Mutational analysis of an antibody Fv modelled against a ribonucleotide reductase subunit

The target is the ribonucleotide-diphosphate reductase alpha subunit from Rhodobacterales.

Target sequence: MASFRMDCVLEWDGILSDPMTLTVNVIPDGPDHRGAGSFAMPTRFIGTAMRSEAPLRAIAHDGSGFDLTVHRFDMTTGIAYFRTLGALPVEDRRSA

Starting Fv, numbered sequentially along each chain: VH: EVQLQESGPSLVKPSQTLSLTCSVTGDSVKDATFSWIRKFPGNKLEYMGYIENEGDTVYHPSLKSRISITRDTSKNQYYLQLNSVTTEDTATYYCARLGKFYWGQGTSVTVSS VL: DIVLTQSPATLSVTPGDSVSLSCRASQSYSPFFHWYQQKSHESPRLLIKYAKTLESGIPSRFSGSGSGTDFTLSINSVETEDFGMYFCQQILEDPFTFGGGTKLEIK

Co-folded model of the target and the binder:
């Protein structure tokens, strides 16, 4: 299972986080890929991630990105755990 | 279908408070981010501020001393209050859903004595 | 505040022409940038989000490009329905700001 870090900004309903980093684990899904991973939850998104029915979007510097849902948030560490919605757009992003 | 409709006075006197209402249908004010934007004569747009699903607000710094955005989730409405208006506040005012890019039709407000 | 400078202020064209509208930012903020169209007596309509992503329902003759401080909206083969105002918007920093607009008008 390959993983990588992605510098990005999270977006929910037009609201952006400060710059941050995701840890993404690549999960093969037939001809496609899915992702699961973690990030340090931005303070402004704590309530949103726990209550929102809409996905968050991770947006890289080039405008590429993917939708994700948070399925667990550890309040002690401040770490959110997520799954991607739909295919993860990864080709040469894997890291050993 | 999401629809937003502005309502309020079309004429306000200088030094008074401008109060506008946005009525939202097809979406719930408590579940999304809603904003006020205005267009001045001469086609300049200004983003005035927004209210988040949690009820927190963000305002344009130049307006912060005199703007208030509030909501009533039971009526599915949100509101703009702009205090101490001058003729420079004459504009078309729009309500909008931030993340989905739905806009109301706009309401024209003139500030004149 | 981030200043957005749109050029030209007015662009006069014949239907069928291809055009490019420029938006220059005072500092780099790729990709947090949108393009809107506003026709007379209508509300603004989103065309391009995040510099390059075409909004659902917008004709493919519209496209966005650019990075850093320079962004371009392109219209391939202008149609009569395309005349009106075009605005860029930055969404990286509060307050969100708009460019001054480009008027696309019939020649």
């Amino acid at each position: 299972m390959a993983s990588f870090r992605m510098d990005c900004v999270l977006e929910w309903d037009g609201i952006l986080s400060d710059p941050m980093t995701l840890t993404v684990n690549v999960i093969p899904d037939g001809p496609d890929h899915r992702g699961a991973g973690s990030f340090a939850m931005p303070t402004r998104f704590i309530g949103t991630a726990m209550r929102s029915e809409a996905p968050l979007r991770a947006i890289a510097h080039d405008g590429s990105g993917f939708d994700l849902t948070v399925h667990r948030f550890d309040m002690t560490t401040g770490i959110a755990y997520f799954r991607t919605l739909g295919a993860l757009p990864v080709e040469d992003r894997r890291s050993a | 279908e999401v629809q937003l409709q502005e309502s309020g006075p079309s004429l306000v006197k200088p030094s008074q408070t401008l109060s506008l209402t946005c009525s939202v249908t097809g979406d719930s004010v408590k579940d999304a981010t809603f904003s006020w934007i205005r267009k001045f004569p001469g086609n300049k747009l200004e983003y005035m501020g927004y209210i988040e699903n949690e009820g927190d607000t963000v305002y344009h710094p130049s307006l912060k001393s005199r703007i208030s955005i509030t909501r009533d989730t039971s009526k599915n409405q949100y509101y703009l209050q702009l205090n101490s208006v001058t003729t420079e506040d004459t504009a078309t005012y729009y309500c909008a859903r931030l993340g989905k890019f739905y806009w109301g039709q706009g309401t024209s407000v003139t500030v004149s004595s | 505040d981030i200043v957005l400078t749109q050029s030209p202020a007015t662009l006069s064209v014949t239907p069928g022409d291809s055009v490019s509208l420029s938006c220059r930012a005072s500092q780099s903020y790729s990709p947090f940038f949108h393009w809107y169209q506003q026709k007379s007596h209508e509300s603004p309509r989103l065309l391009i989000k995040y510099a390059k992503t075409l909004e659902s329902g917008i004709p493919s003759r519209f496209s966005g490009s650019g990075s850093g401080t320079d962004f371009t909206l392109s219209i391939n083969s202008v149609e009569t329905e395309d005349f009106g105002m075009y605005f860029c918007q930055q969404i990286l920093e509060d307050p969100f700001t708009f460019g001054g607009g480009t008027k696309l008008e019939i020649k």

All structures and effects on binding are computed, and none is measured.

1. Heavy-chain Y50S+G99K is predicted to be damaging. In the starting design, heavy-chain Tyr50 rests against target Ile15, and the backbone of heavy-chain Gly99 in CDR-H3 hydrogen-bonds to that of target Asp13. The variant cannot be placed reliably on the target. Serine offers little surface to an isoleucine, and lysine may crowd the close approach of the two backbones; either could be responsible.

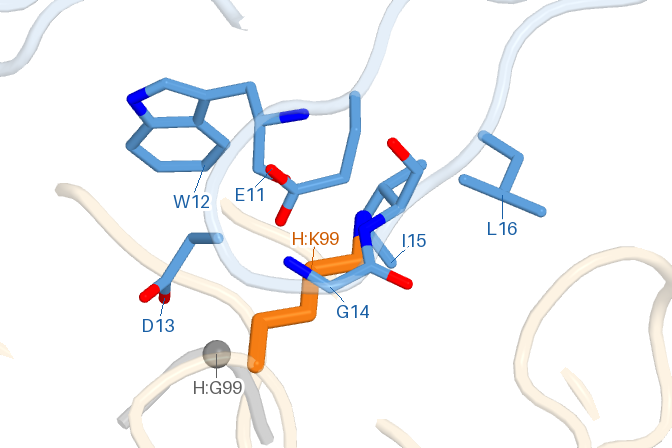
Heavy-chain G99K superposed on the earlier pose near target Asp13, Gly14 and Ile15, with the old side chain in gray, the new one in orange and target residues in blue. These views use one predicted model apiece and draw its polar contacts as dashes; the description keeps to bonds found in a majority of the models.

2. Heavy-chain Y50W+E54D+G99V with light-chain I91P is expected to reduce affinity. No dependable binding mode emerges. Besides altering the contacts with target Ile15 and Asp13, the variant shortens heavy-chain Glu54, which forms a salt bridge with target Arg51, and puts proline at a CDR-L3 position that grazes target Leu16. The cause is unresolved, although heavy-chain Gly99 again acquires a side chain.

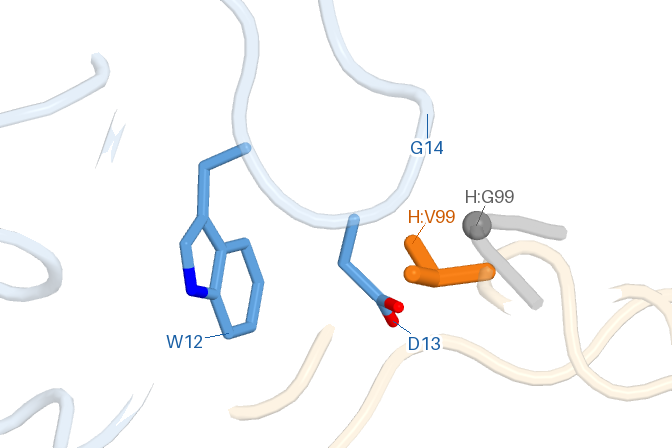
Heavy-chain G99V superposed on the earlier pose beside target Trp12, Asp13 and Gly14.

3. For heavy-chain T33V+E54T with light-chain F32I+L92D, the predicted effect is negative. In the working design, heavy-chain Thr33 hydrogen-bonds to target Asp13 through both backbone and side chain, and light-chain Phe32 covers target Val9, Leu16 and Ile59. The variant's placement is uncertain. Isoleucine may cover this hydrophobic patch less well than a ring, and light-chain Asp92 could bring a charge near target Leu16. The heavy-chain threonine hydroxyl and glutamate charge also disappear, but their importance cannot be judged here.

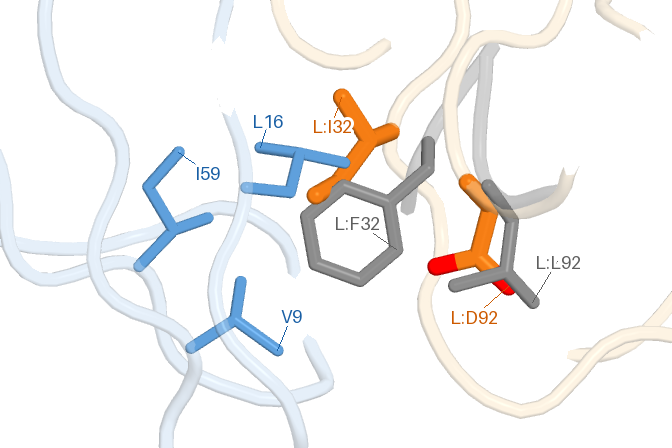
Light-chain F32I+L92D with target Val9, Leu16 and Ile59.

4. Heavy-chain E54L+G99L is predicted to be damaging. Leucines replace both the salt-bridge partner of target Arg51 and the glycine bonded to target Asp13, and the model finds no convincing complex. A backbone hydrogen bond needs no particular side chain in principle, so any cost at heavy-chain position 99 probably reflects limited space or a loop conformation that favors glycine.

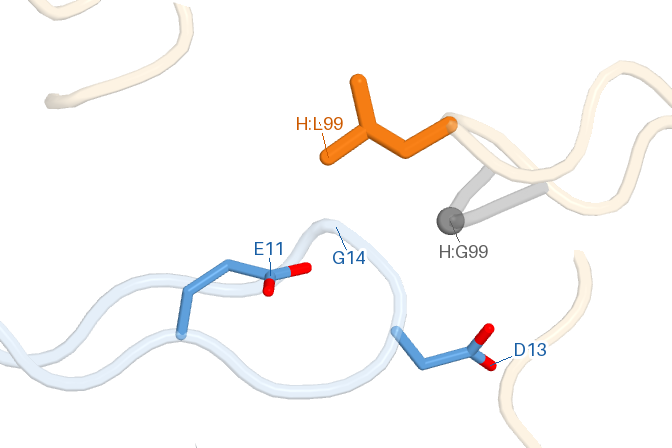
Heavy-chain G99L near target Glu11, Asp13 and Gly14.

5. Heavy-chain G99R with light-chain F32L+Y50N+I91Y is expected to reduce affinity. The variant has no well-defined orientation on the target. It removes the rings of light-chain Phe32 and Tyr50, both of which lie against target Ile59, and adds bulk at light-chain position 91, near target Leu16. Arginine might seem a natural partner for target Asp13, but it displaces the heavy-chain glycine that may allow close approach. The starting sequence remains the working design.

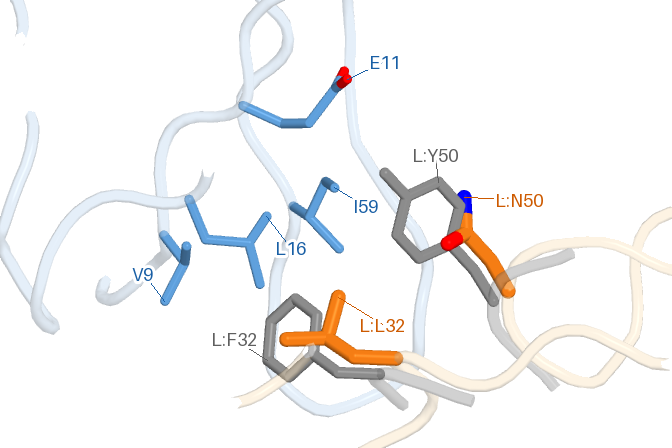
Light-chain F32L+Y50N superposed on the earlier pose with target Val9, Glu11, Leu16 and Ile59.

6. Heavy-chain D31A+A32G+E52D with light-chain P31I is predicted to be advantageous. The heavy-chain positions stay peripheral, with 31 brushing target Trp12, 32 brushing Trp12 and Asp13, and 52 brushing Ile15. Light-chain Ile31 retains the proline's contact with target His61 but not that with Gly63. These contacts do not explain the gain. Removing a negative charge near target Asp13 or relaxing the CDR loops could contribute. All four mutations enter the working design.

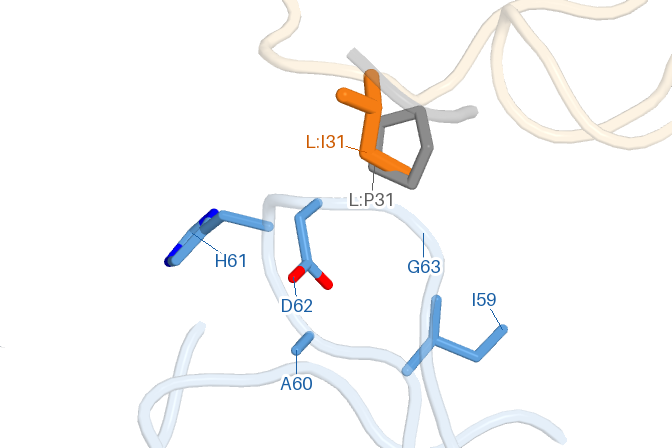
Light-chain P31I beside target His61, Asp62 and Gly63.

7. Heavy-chain L98Q with light-chain D94N is expected to enhance affinity. In the working design, heavy-chain Leu98 lies against target Gly14. Glutamine keeps that contact, reaches target Ile15 and adds a hydrogen bond to the Gly14 backbone. An amide suits a glycine-containing loop, whose main chain is accessible, and is the likelier source of the gain, since light-chain position 94 makes no persistent contact before or after. Meanwhile, packing against target His61 shifts from light-chain Ile31 to Ser30. Both mutations are carried forward.

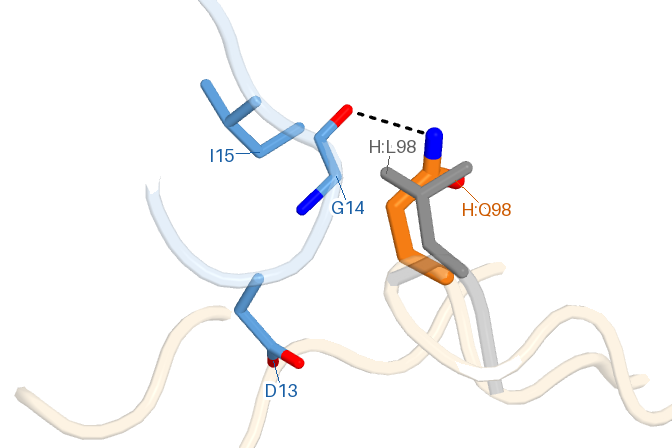
Heavy-chain L98Q with target Asp13, Gly14 and Ile15.

8. The predicted effect of heavy-chain G32F+R97L+G99A with light-chain S30D is strongly negative. No credible complex is obtained. Leucine cannot reproduce the salt bridge from heavy-chain Arg97 to target Asp13, and both mutated heavy-chain glycines adjoin that same aspartate. Light-chain Ser30, which hydrogen-bonds to target His61, also changes. Disruption around target Asp13 is a plausible cause, though no single mutation can be blamed.

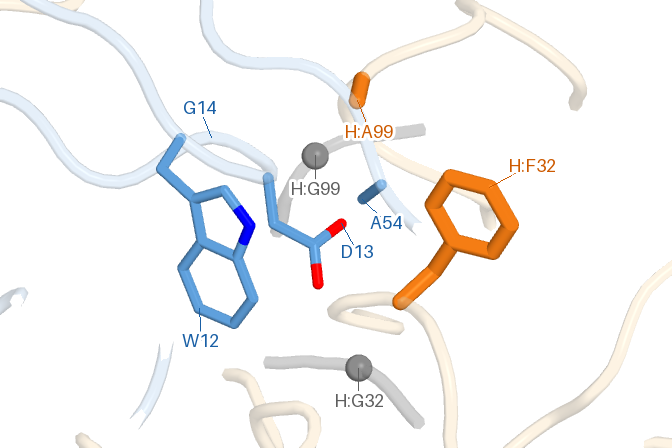
Heavy-chain G32F+G99A near target Trp12, Asp13 and Gly14.

9. Heavy-chain T33L+E54F+R97E+G99A is predicted to be severely damaging. The model again fails to settle on a binding mode. Heavy-chain Thr33, Arg97 and Gly99 all engage target Asp13 in the working design, and the charge reversal at position 97 would be expected to turn attraction into repulsion. Phenylalanine also replaces the heavy-chain glutamate that meets target Gly47 and Arg51, with an unknown share in the result.

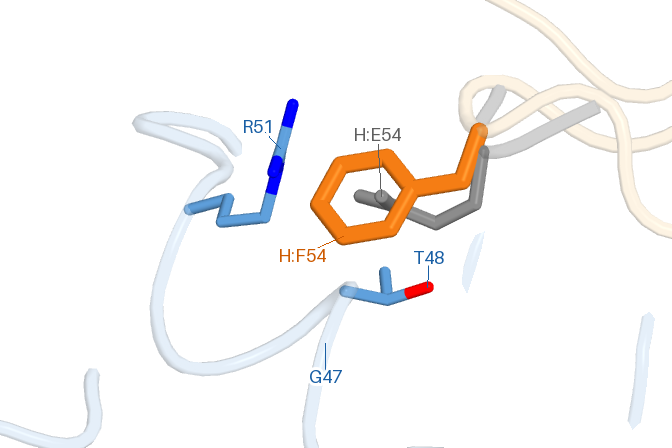
Heavy-chain E54F superposed on the earlier pose beside target Gly47, Thr48 and Arg51.

10. Light-chain I91V+N94L+F96L is expected to enhance affinity substantially. Within CDR-L3, Leu94 now packs against target Arg44, where asparagine had no lasting contact; the aliphatic stem of an arginine can be a good partner for leucine. Light-chain Val91 largely withdraws from target Leu16, and Leu96 gives up the phenylalanine's contact with target Ile15, while light-chain Ile31 returns to target His61. The new helix contact may drive the gain, but the smaller side chains could also let the loop seat better. This variant becomes the working design.

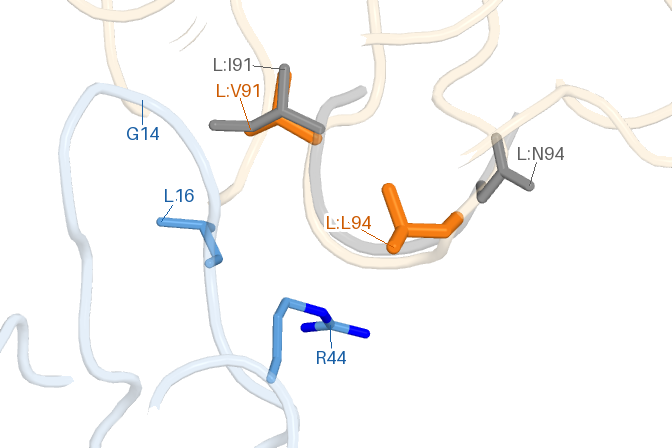
Light-chain I91V+N94L with target Gly14, Leu16 and Arg44.

11. Heavy-chain Y50I with light-chain S30A+L94I is predicted to be highly damaging. Heavy-chain Ile50 still touches target Ile15, although it lacks the broad face of tyrosine. Light-chain Ala30 lies against target His61 without the serine's hydrogen bond, and light-chain Ile94 only skims target Arg44, perhaps because isoleucine branches closer to the backbone than leucine. New contacts from light-chain Ile31 to target Asp62 and Gly63 do not compensate. The result suggests that side-chain shape and hydrogen bonding matter more than hydrophobicity alone.

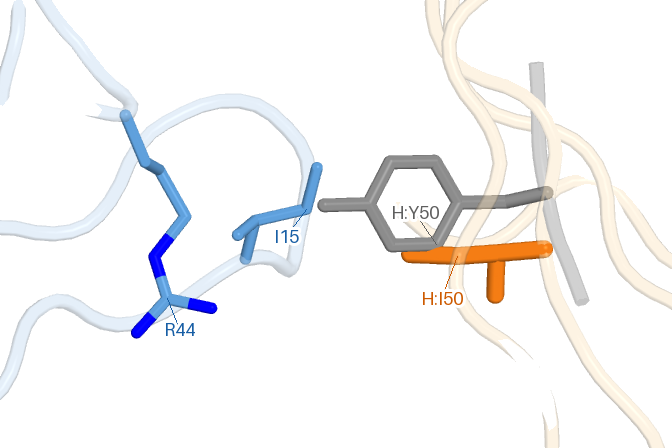
Heavy-chain Y50I with target Ile15 and Arg44.

12. Heavy-chain T33I+F101H is predicted to be tolerated. Ile33 loses the side-chain hydrogen bond to target Asp13, but keeps the backbone bond and the packing against Asp13 and Ile15, and extends to target Trp12. Heavy-chain position 101 stays clear of the target. The hydroxyl thus appears dispensable, possibly offset by added packing, which makes its loss a less likely explanation for variants 3 and 9. The working design is unchanged.

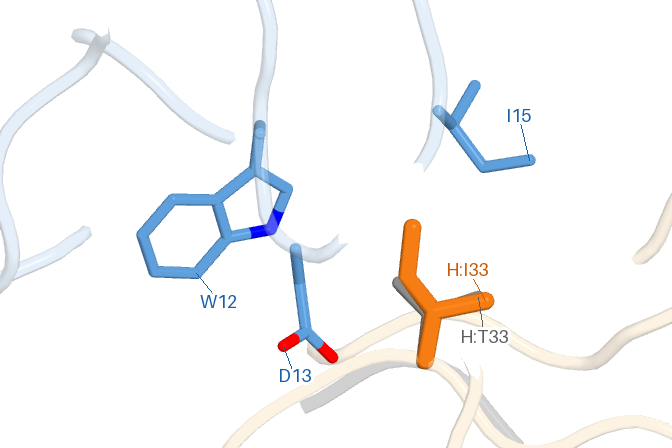
Heavy-chain T33I with target Trp12, Asp13 and Ile15.

13. Heavy-chain E54I+F101H with light-chain E55Q is expected to leave affinity about the same. Heavy-chain Ile54 preserves the packing against target Gly47 and Arg51 without the salt bridge, and the other mutated positions make no sustained target contact. Heavy-chain Asn53 gains packing on target Thr48, and light-chain Tyr50 a hydrogen bond to target Glu11. The salt bridge therefore seems replaceable in this background, which shifts suspicion in variant 4 toward heavy-chain G99L. These mutations are not retained.

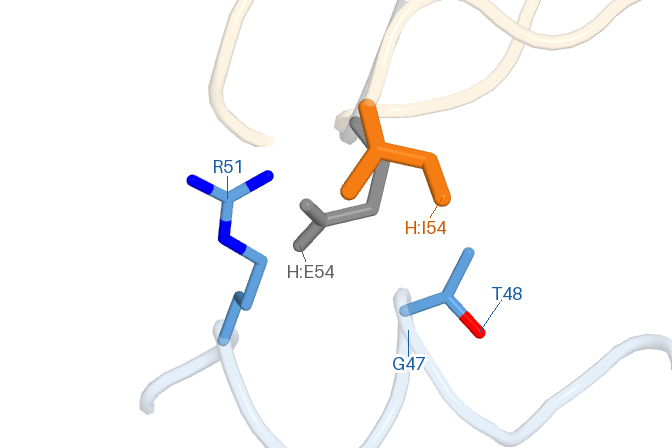
Heavy-chain E54I with target Gly47, Thr48 and Arg51.

14. For heavy-chain T33I with light-chain F33L, the predicted effect is neutral. As in variant 12, the isoleucine exchanges a side-chain hydrogen bond for contact with target Trp12 while keeping its backbone bond to target Asp13. Light-chain position 33, unlike its neighbor Phe32, does not engage the target with either side chain. The repeat supports some latitude at heavy-chain position 33, and the working design stays as it is.

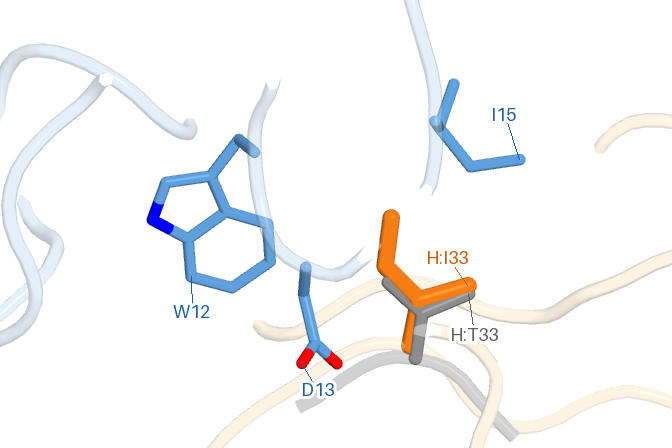
Heavy-chain T33I beside target Trp12, Asp13 and Ile15.

15. Heavy-chain D52G+N53A with light-chain F32M+V91E is expected to reduce affinity sharply. The variant cannot be positioned with confidence. Heavy-chain Asp52 is only marginally in contact with target Thr48, but Asn53 hydrogen-bonds to it and leans on target Trp12, and alanine cannot supply that side-chain bond. Flexible methionine replaces the light-chain ring over target Val9, Leu16 and Ile59, while light-chain Glu91 could place a charge beside Leu16. Any of these may contribute.

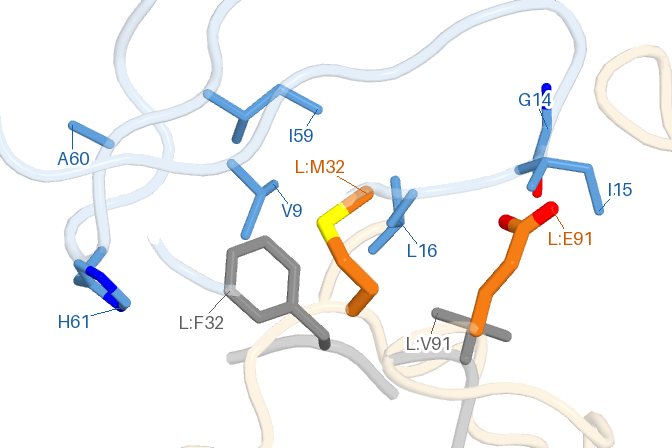
Light-chain F32M+V91E superposed on the earlier pose near target Val9, Leu16 and Ile59.

The best design overall is variant 10, which carries heavy-chain D31A+A32G+E52D+L98Q and light-chain P31I+I91V+D94L+F96L. Its predicted binding is far better than that of the starting design, and its modelled interface is of moderate confidence.

Final sequence: VH: EVQLQESGPSLVKPSQTLSLTCSVTGDSVKAGTFSWIRKFPGNKLEYMGYIDNEGDTVYHPSLKSRISITRDTSKNQYYLQLNSVTTEDTATYYCARQGKFYWGQGTSVTVSS VL: DIVLTQSPATLSVTPGDSVSLSCRASQSYSIFFHWYQQKSHESPRLLIKYAKTLESGIPSRFSGSGSGTDFTLSINSVETEDFGMYFCQQVLELPLTFGGGTKLEIK

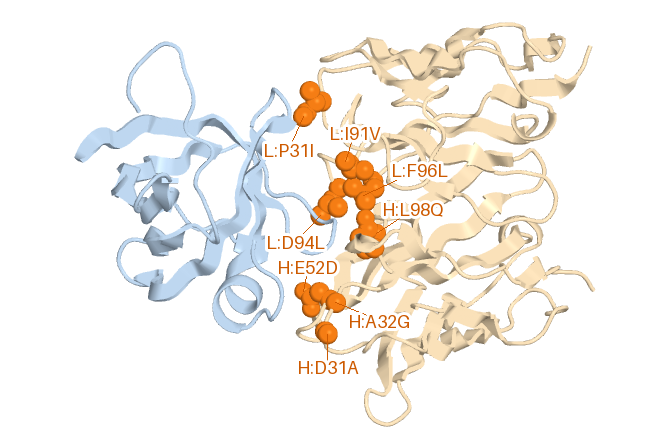
The final complex, with the target in pale blue, the binder in pale orange and side chains that differ from the start as orange spheres.

The predictions favor a binder that grips the target loop from Trp12 to Leu16, centered on Asp13. On the heavy chain, this calls for a positive charge at Arg97, an amide at Gln98 for the target Gly14 backbone, glycine at 99 and the ring of Tyr50 against target Ile15. Heavy-chain position 33 supplies a backbone bond and accepts threonine or isoleucine. Along the target helix, the preferred partners are heavy-chain Asn53 for Thr48, heavy-chain glutamate or isoleucine at 54 for Gly47 and Arg51, and light-chain Leu94 for Arg44. Light-chain Phe32 and Tyr50 provide aromatic cover for the target patch around Leu16 and Ile59, light-chain Leu92 meets target Pro19, and light-chain Ser30 and Ile31 offer a hydroxyl and packing to target His61.

The predictions disfavor any side chain at heavy-chain 99, loss of heavy-chain Arg97, replacement of heavy-chain Tyr50 or light-chain Phe32, and acidic residues near target Leu16. Because every variant combines mutations, these preferences are inferred from patterns and are not established for any position alone.